# Fitting a minibinder to the EH domain of UBA domain-containing protein 8

Target, the EH domain of *Schizosaccharomyces pombe* UBA domain-containing protein 8: DRSNFYQLFSKIDNENKGYIVGGEAVPFFMASHLDSEELARIWDTVDTQDRGYIDKDEFAVAMEIIKLRLSGKSLASILAYDDNPTEPTMQQNLVSDDT

Starting minibinder, 94 residues: SLKKILESLEKDFEFIEEMKEFFKGKSPEELLEIAKEIARKYGFDAEKVEEEQVEKLKKFKWFGKGPFSEEEKKKNYYLALSVVIALEVFQKLQ

Backbone model:
């Protein structure tokens, strides 16, 4: 799934800038029919430095959240787990240091 | 079903990319008028569709931010608005 979103990002960023602006990204979010306040929260979550644009990793996270929302998970549930660096479904307290 | 939703999204994504390519090289005002003409052609109230998408886009904070000129911020906003107007029409016709 992550690599599929990277491929989509590359198509959107056809000038290979390394980022996409809101005008390029937000229509893809809105295609989901999710509530616009939810989508705005997703944008704010991934645009962590409040820059008005996102890179391929930030875009992929946003699309993963949207996909999980469409599968029936609540946004609150997703955001509780959304910062795992390697697997979007892994629990964060799967204890990167405790093994 | 999730599979059916994802298949529909793939069509929507293709449409968005086609509209972006079609809009390439046009002014912000031209983009908006083209999107509204599409809405009218298919029987929609273009001003109402525009108003609805404006209200949805107001929830986002991206368009006023970043190291972009005021002209680029306007272009960015009009691109988003024009594409989502056209997308709304496309989705309702399906």
């Amino acid at each position: 799934d992550r690599s599929n979103f990277y491929q989509l990002f590359s198509k959107i960023d056809n000038e290979n800038k390394g980022y996409i602006v809101g005008g390029e990204a937000v229509p893809f979010f809105m295609a989901s029919h999710l509530d616009s306040e939810e989508l705005a929260r997703i944008w704010d979550t991934v645009d962590t430095q409040d820059r008005g644009y996102i890179d391929k990793d930030e875009f992929a996270v946003a699309m993963e959240i949207i996909k999980l929302r469409l599968s029936g998970k609540s946004l609150a549930s997703i955001l509780a787990y959304d910062d795992n660096p390697t697997e979007p479904t892994m629990q964060q307290n799967l204890v990167s240091d405790d093994t | 079903s999730l599979k059916k939703i994802l298949e529909s999204l793939e069509k929507d994504f293709e449409f968005i990319e086609e509209m972006k390519e079609f809009f390439k090289g046009k002014s912000p005002e031209e983009l908006l008028e083209i999107a509204k003409e599409i809405a009218r052609k298919y029987g929609f109230d273009a001003e109402k569709v525009e108003e609805e998408q404006v209200e949805k886009l107001k929830k986002f904070k991206w368009f006023g931010k970043g190291p972009f000129s005021e002209e680029e911020k306007k272009k960015n906003y009009y691109l988003a608005l024009s594409v989502v107007i056209a997308l709304e029409v496309f989705q309702k016709l399906q």

The site centers on a largely nonpolar helical stretch of the target, including Val26, Pro27, Phe28, Met30 and Ala31. Binder helices 1 and 4 lie against it, while helix 3 and the following loop reach toward target Ser36, Trp43 and Asp50.

All structures and outcomes here are computed predictions, plausible but untested by experiment. Target residues are always labelled as such; all other residues, and all substitutions, belong to the binder. Each step modifies the running best and is compared with it.

## Step 1

Q: Suppose someone swaps in p.Ile5Glu, p.Asp12Ser and p.Trp62Ala. Is that an upgrade for binding?

A: Yes, a predicted upgrade, and the new running best. In the loop, Ala62 keeps target Trp43 but releases target Gly22, Gly23 and Val26. Neighboring Phe63 picks up target Gly22 and Val26, suggesting that tryptophan crowds the loop. On helix 1, Glu5 and Ser12 only graze target Leu70 and Ala31. No single substitution can take the credit.

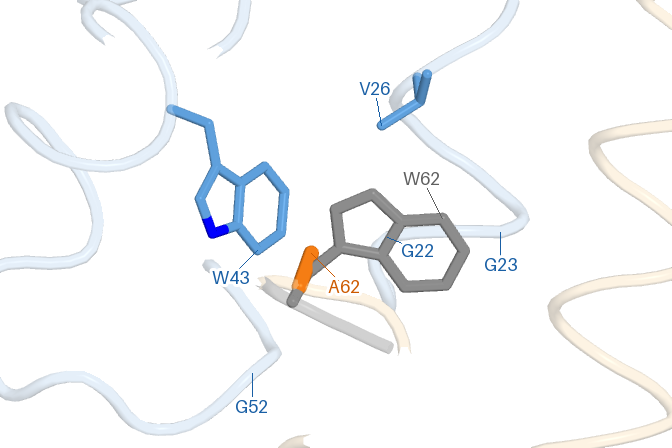
Binder p.Trp62Ala, old side chain gray and new orange, with target Gly22, Gly23, Val26 and Trp43 in blue. These views use one predicted model apiece and draw its polar contacts as dashes; a bond that most other predictions lack is treated as absent in the text.

## Step 2

Q: If p.Ala62Leu, p.Phe63Leu and p.Gln91Arg are made, does binding suffer?

A: Yes, predicted binding suffers badly. Leu62 adds target Gly22, Leu63 loses target Gly23 and Val26, and the loop sheds contacts with target Asp50, Arg51 and Tyr53. On helix 4, Arg91 lacks glutamine's hydrogen bond to the target Ala31 backbone. Bulk at position 62 may displace the loop, though the causes are entangled.

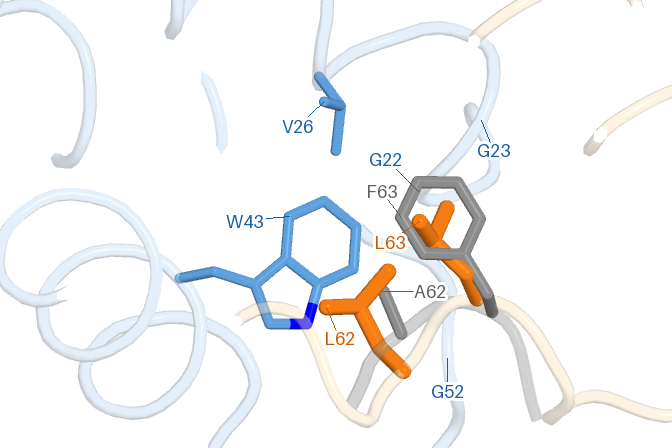
Binder p.Phe63Leu and p.Ala62Leu with target Gly22, Val26 and Trp43.

## Step 3

Q: How do p.Ile16Ala and p.Gln91His affect binding?

A: Negatively, by prediction. On helix 1, Ile16 spans target Pro27 and Phe28, whereas alanine reaches only the latter. His91 still hydrogen-bonds to target His33, but not to target Ala31. Reduced nonpolar coverage may outweigh a new salt bridge between Lys20 and target Glu24.

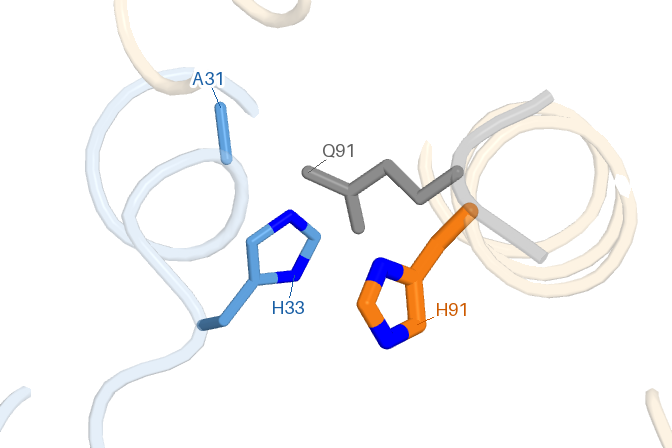
Binder p.Gln91His with target Ala31 and His33.

## Step 4

Q: If p.Lys20Gln is adopted, is it worth keeping?

A: Yes, predicted binding improves, making this the running best. Lys20 on helix 1 merely brushes the target, while glutamine hydrogen-bonds to the backbone of target Glu24. A neutral amide probably suits this edge of the nonpolar patch better than a charge. Hydrogen bonds also appear from Lys24 to target Asn14 and from Asn76 to target Gly23.

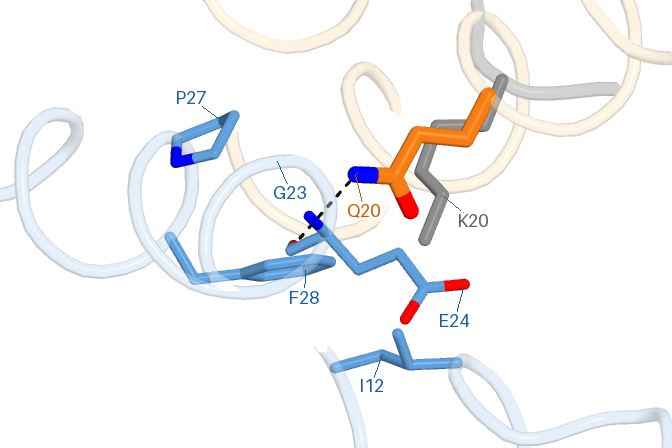
Binder p.Lys20Gln with target Ile12, Glu24 and Phe28.

## Step 5

Q: Would you keep or drop the variant with p.Ile16Met, p.Lys56Gln and p.Asn76Tyr?

A: Drop it; modelled binding suffers. Met16 reaches target Ala31 as Phe13 loses it, hinting at competition for space. Gln56 on helix 3 gains a hydrogen bond to target Ser36, but Tyr76 on helix 4 forfeits the one to target Gly23. The bonds from Gln20 and Lys24 also disappear.

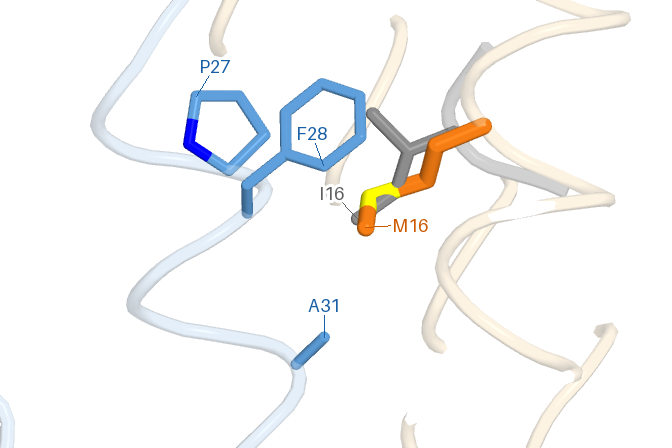
Binder p.Ile16Met with target Pro27, Phe28 and Ala31.

## Step 6

Q: Suppose p.Pro67Met, p.Val83Ile and p.Gln91Asn go in. Is that an upgrade?

A: No, the prediction is more of a wash, so the running best stands. In the loop, Met67 largely leaves target Tyr53, while Ile83 on helix 4 covers target Pro27 as valine does. The shorter Asn91 touches target His33 without glutamine's hydrogen bonds, suggesting that those are dispensable here.

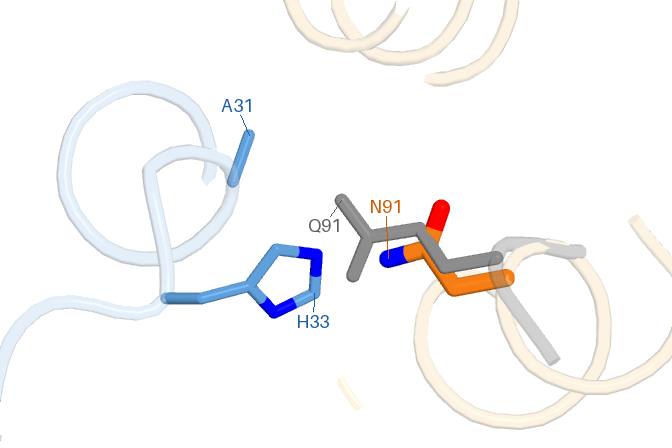
Binder p.Gln91Asn with target Ala31 and His33.

## Step 7

Q: If p.Ile16Phe and p.Leu79Tyr are made, does binding suffer?

A: Yes, it is expected to suffer. Phe16 extends to target Ala31, while Phe13 loses target Ala31 and Met63, and Leu6 leaves target Lys67. Tyr79 on helix 4 retains leucine's contact with target Gly23. The ring at position 16 may unseat helix 1, although its effect is not isolated.

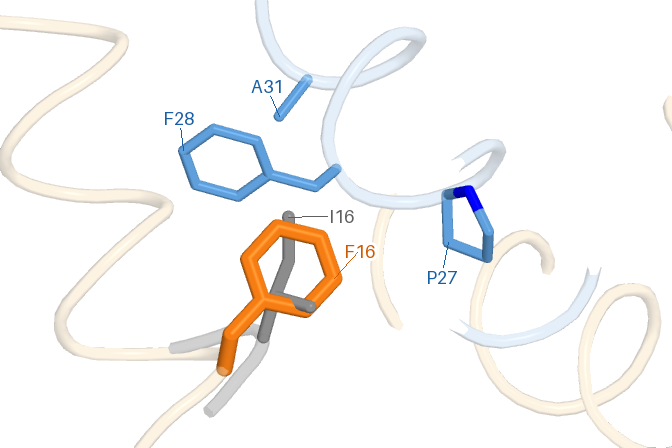
Binder p.Ile16Phe with target Pro27, Phe28 and Ala31.

## Step 8

Q: What is the predicted effect of p.Phe13Leu and p.Lys56His on binding?

A: Negative. Phe13 on helix 1 nestles among target Leu8, Phe28, Ala31 and Met63. Leucine trades the last two for target Lys11 and Ile12, and probably fills this hydrophobic hollow less well than a broad ring. His56 adds a hydrogen bond to target Ser36 without rescuing the pair.

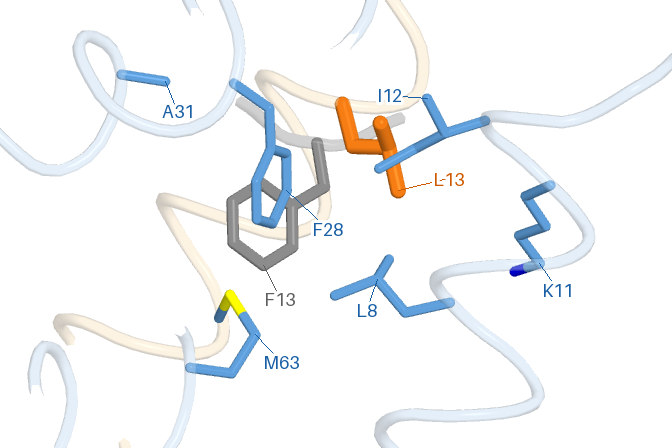
Binder p.Phe13Leu with target Leu8, Phe28, Ala31 and Met63.

## Step 9

Q: If p.Phe68Leu, p.Val83Ile and p.Gln91Lys are adopted, are they worth keeping?

A: No, computed binding declines. In the loop, Leu68 holds target Val21 but loses the aromatic target Tyr53. Ile83 stays on target Pro27, and Lys91 adds a hydrogen bond to the target Met30 backbone. The cost may lie in the missing ring contact, or in the bonds that Gln20 and Lys24 also lose.

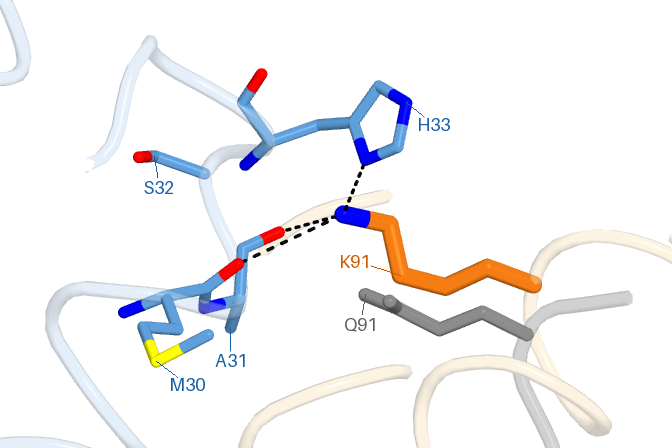
Binder p.Gln91Lys with target Met30, Ala31 and His33.

## Step 10

Q: Would you keep or drop p.Lys56Met with p.Lys65Asn?

A: Either way; predicted binding hardly shifts, and the running best stays. Met56 rests against target Met30 and Ser36, as lysine does. In the loop, Asn65 exchanges the salt bridge with target Asp50 for a hydrogen bond to its backbone. Lys61 takes over the bridge, perhaps compensating.

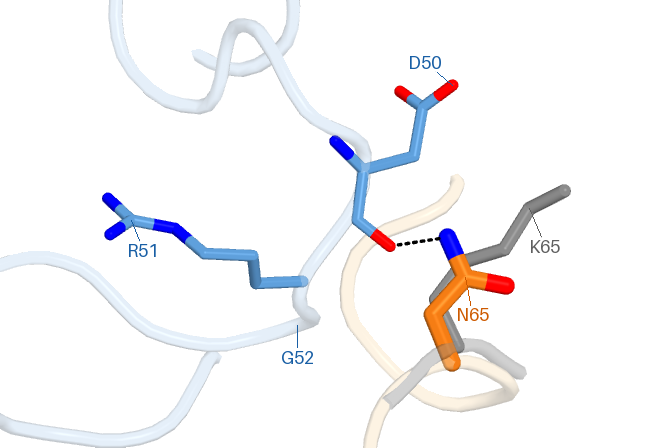
Binder p.Lys65Asn with target Asp50, Arg51 and Gly52.

## Step 11

Q: Suppose someone introduces p.Lys61Asn and p.Gly66Ala. Is that an upgrade?

A: No, it is a predicted wash and is not carried forward. Lys61 only skims target Asp44, whereas Asn61 hydrogen-bonds through its backbone to target Trp43. Ala66 loses glycine's backbone bond to target Arg51, while Lys65 gains a salt bridge with target Asp47. These loop changes seem to cancel.

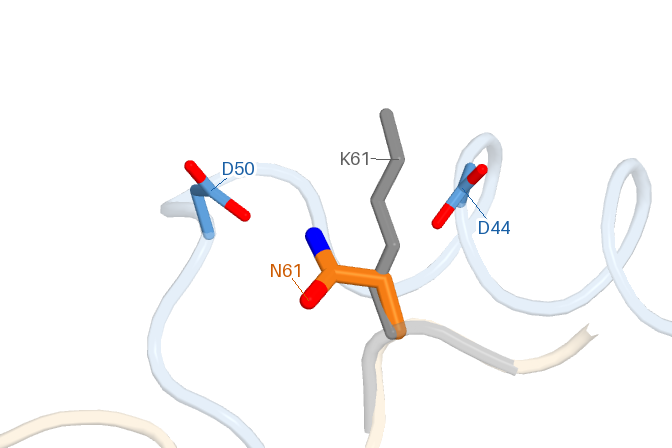
Binder p.Lys61Asn with target Asp44 and Asp50.

## Step 12

Q: If p.Glu5Ile is made, does binding suffer?

A: No, it is predicted to hold steady, and the running best keeps Glu5. Isoleucine restores the nonpolar contact with target Leu70, while Asn76 loses its bond to target Gly23. Position 5 appears to matter little, so the gain in step 1 likely comes from the other substitutions.

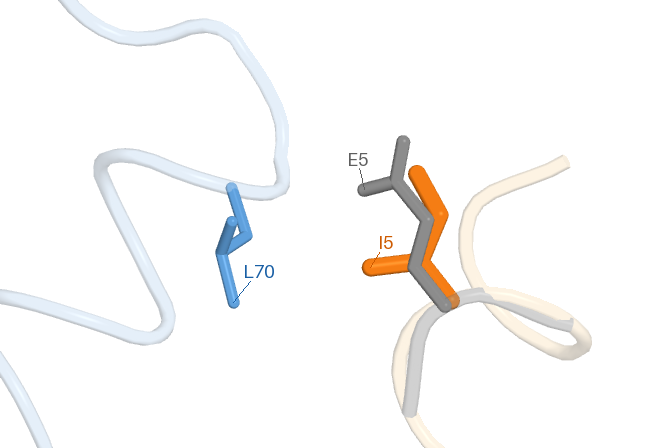
Binder p.Glu5Ile with target Leu70.

## Step 13

Q: What is the expected effect of p.Glu17Leu and p.Phe63Leu on binding?

A: Positive, though only slightly, and both join the running best. On helix 1, Glu17 meets target Leu8 and Phe28, whereas leucine lies against target Lys11, Ile12 and Phe28, plausibly a better match for this greasy surface. Leu63 keeps target Gly22 but loses target Val26, and Phe60 leaves target Trp43. Neither substitution is isolated, but Leu63 alone now seems unlikely to explain step 2.

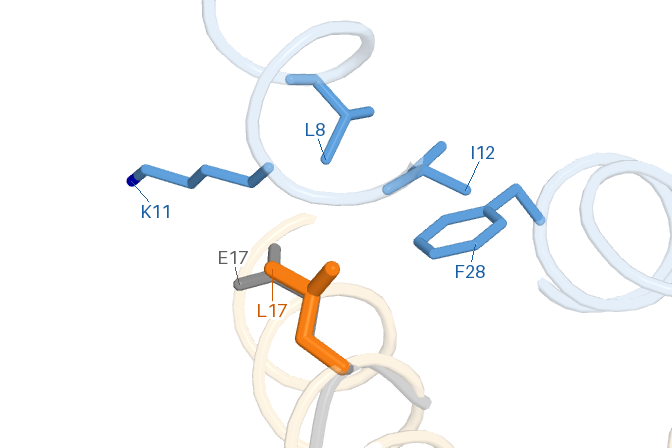
Binder p.Glu17Leu with target Leu8, Lys11, Ile12 and Phe28.

## Step 14

Q: If p.Leu6Tyr is adopted, is it worth keeping?

A: Not especially; modelled binding barely changes, so Leu6 stays on helix 1. Tyrosine retains target Lys67 and adds target Leu70, but Leu2 gives up that same residue. The larger ring apparently just redistributes contact.

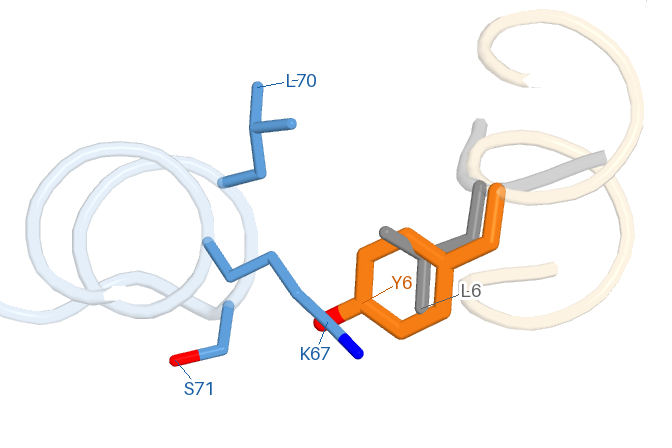
Binder p.Leu6Tyr with target Lys67, Leu70 and Ser71.

## Step 15

Q: Would you keep or drop the variant with p.Lys59Tyr, p.Ala62Thr and p.Ala80Tyr?

A: Drop it; predicted binding suffers. Tyr59 on helix 3 cannot form lysine's salt bridge with target Glu37, and Tyr80 on helix 4 still meets only target Gly23. Thr62 gains target Gly22 and a hydrogen bond to target Trp43, yet Leu63, Gly66 and Pro67 all lose contacts. Added bulk may be shifting the loop.

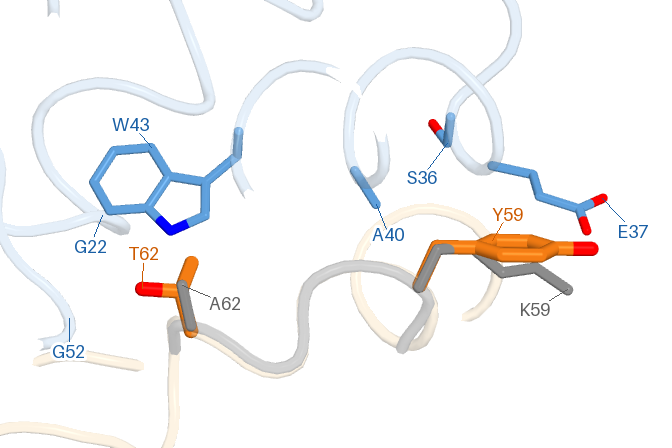
Binder p.Lys59Tyr and p.Ala62Thr with target Gly22, Ser36, Glu37 and Trp43.

## Step 16

Q: Suppose p.Glu5Ile and p.Lys59Pro are swapped in. Is that an upgrade?

A: No, the computed result is a wash, leaving the running best unchanged. Ile5 regains target Leu70. Pro59 stays against target Ser36 and Glu37 without the salt bridge, which suggests that losing this bridge is not the main problem in step 15.

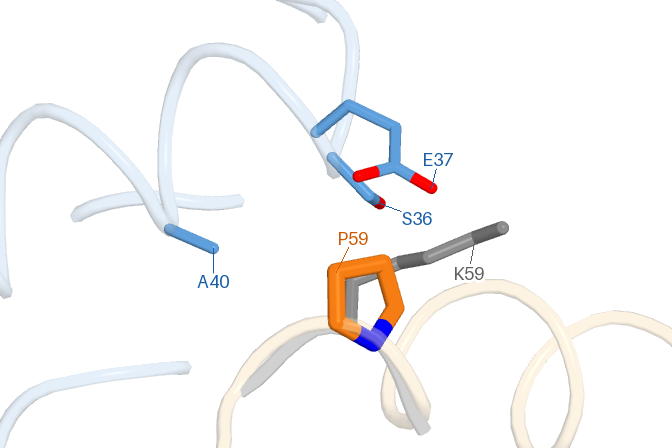
Binder p.Lys59Pro with target Ser36, Glu37 and Ala40.

## Step 17

Q: If p.Leu63Phe and p.Pro67Lys are made, does binding suffer?

A: No, predicted binding holds steady, and the running best remains. Phe63 adds target Gly23 and Val26, and Phe60 recovers target Trp43. Lys67 abandons proline's contact with target Tyr53, and Gly66 loses its bond to target Arg51. Gains early in the loop may offset losses farther along.

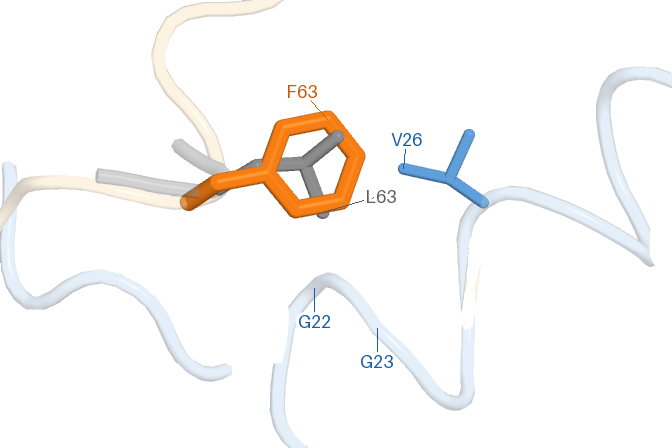
Binder p.Leu63Phe with target Gly22, Gly23 and Val26.

## What this target wants

The best design overall, from step 13: SLKKELESLEKSFEFILEMQEFFKGKSPEELLEIAKEIARKYGFDAEKVEEEQVEKLKKFKALGKGPFSEEEKKKNYYLALSVVIALEVFQKLQ

It carries p.Ile5Glu, p.Asp12Ser, p.Glu17Leu, p.Lys20Gln, p.Trp62Ala and p.Phe63Leu. Its predicted binding is far better than the starting design's, and its interface is modelled with confidence.

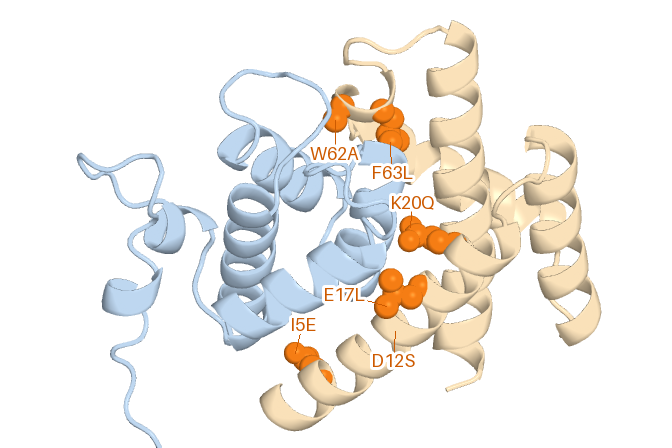
The whole final complex, target pale blue and binder pale orange, with side chains that differ from the start as orange spheres.

The predictions favor a nonpolar face of helix 1 around target Phe28: aromatic Phe13, branched Ile16 and, more tentatively, Leu17. Beside them, the amide of Gln20 bonds to the target backbone, the only gain traced to a single substitution. Phe60, Val83, Val84 and Leu87 extend the hydrophobic cover between target Val26 and Ala31, though their individual importance is untested. In the loop, the predictions favor a small residue at 62, leucine or phenylalanine at 63, and a ring at 68 against target Tyr53.

Variants with smaller or bulkier residues at 16, leucine at 13 or 68, extra bulk at 62, or tyrosine at 76, 79 or 80 all fare worse in the predictions. So do those with arginine, histidine or lysine replacing the amide at 91. Each of these comes with other substitutions, so avoiding them is provisional advice. Positions 5, 6, 59, 65 and 67 appear more tolerant. Overall, the predictions favor preserving the central nonpolar fit over adding hydrogen bonds at its expense.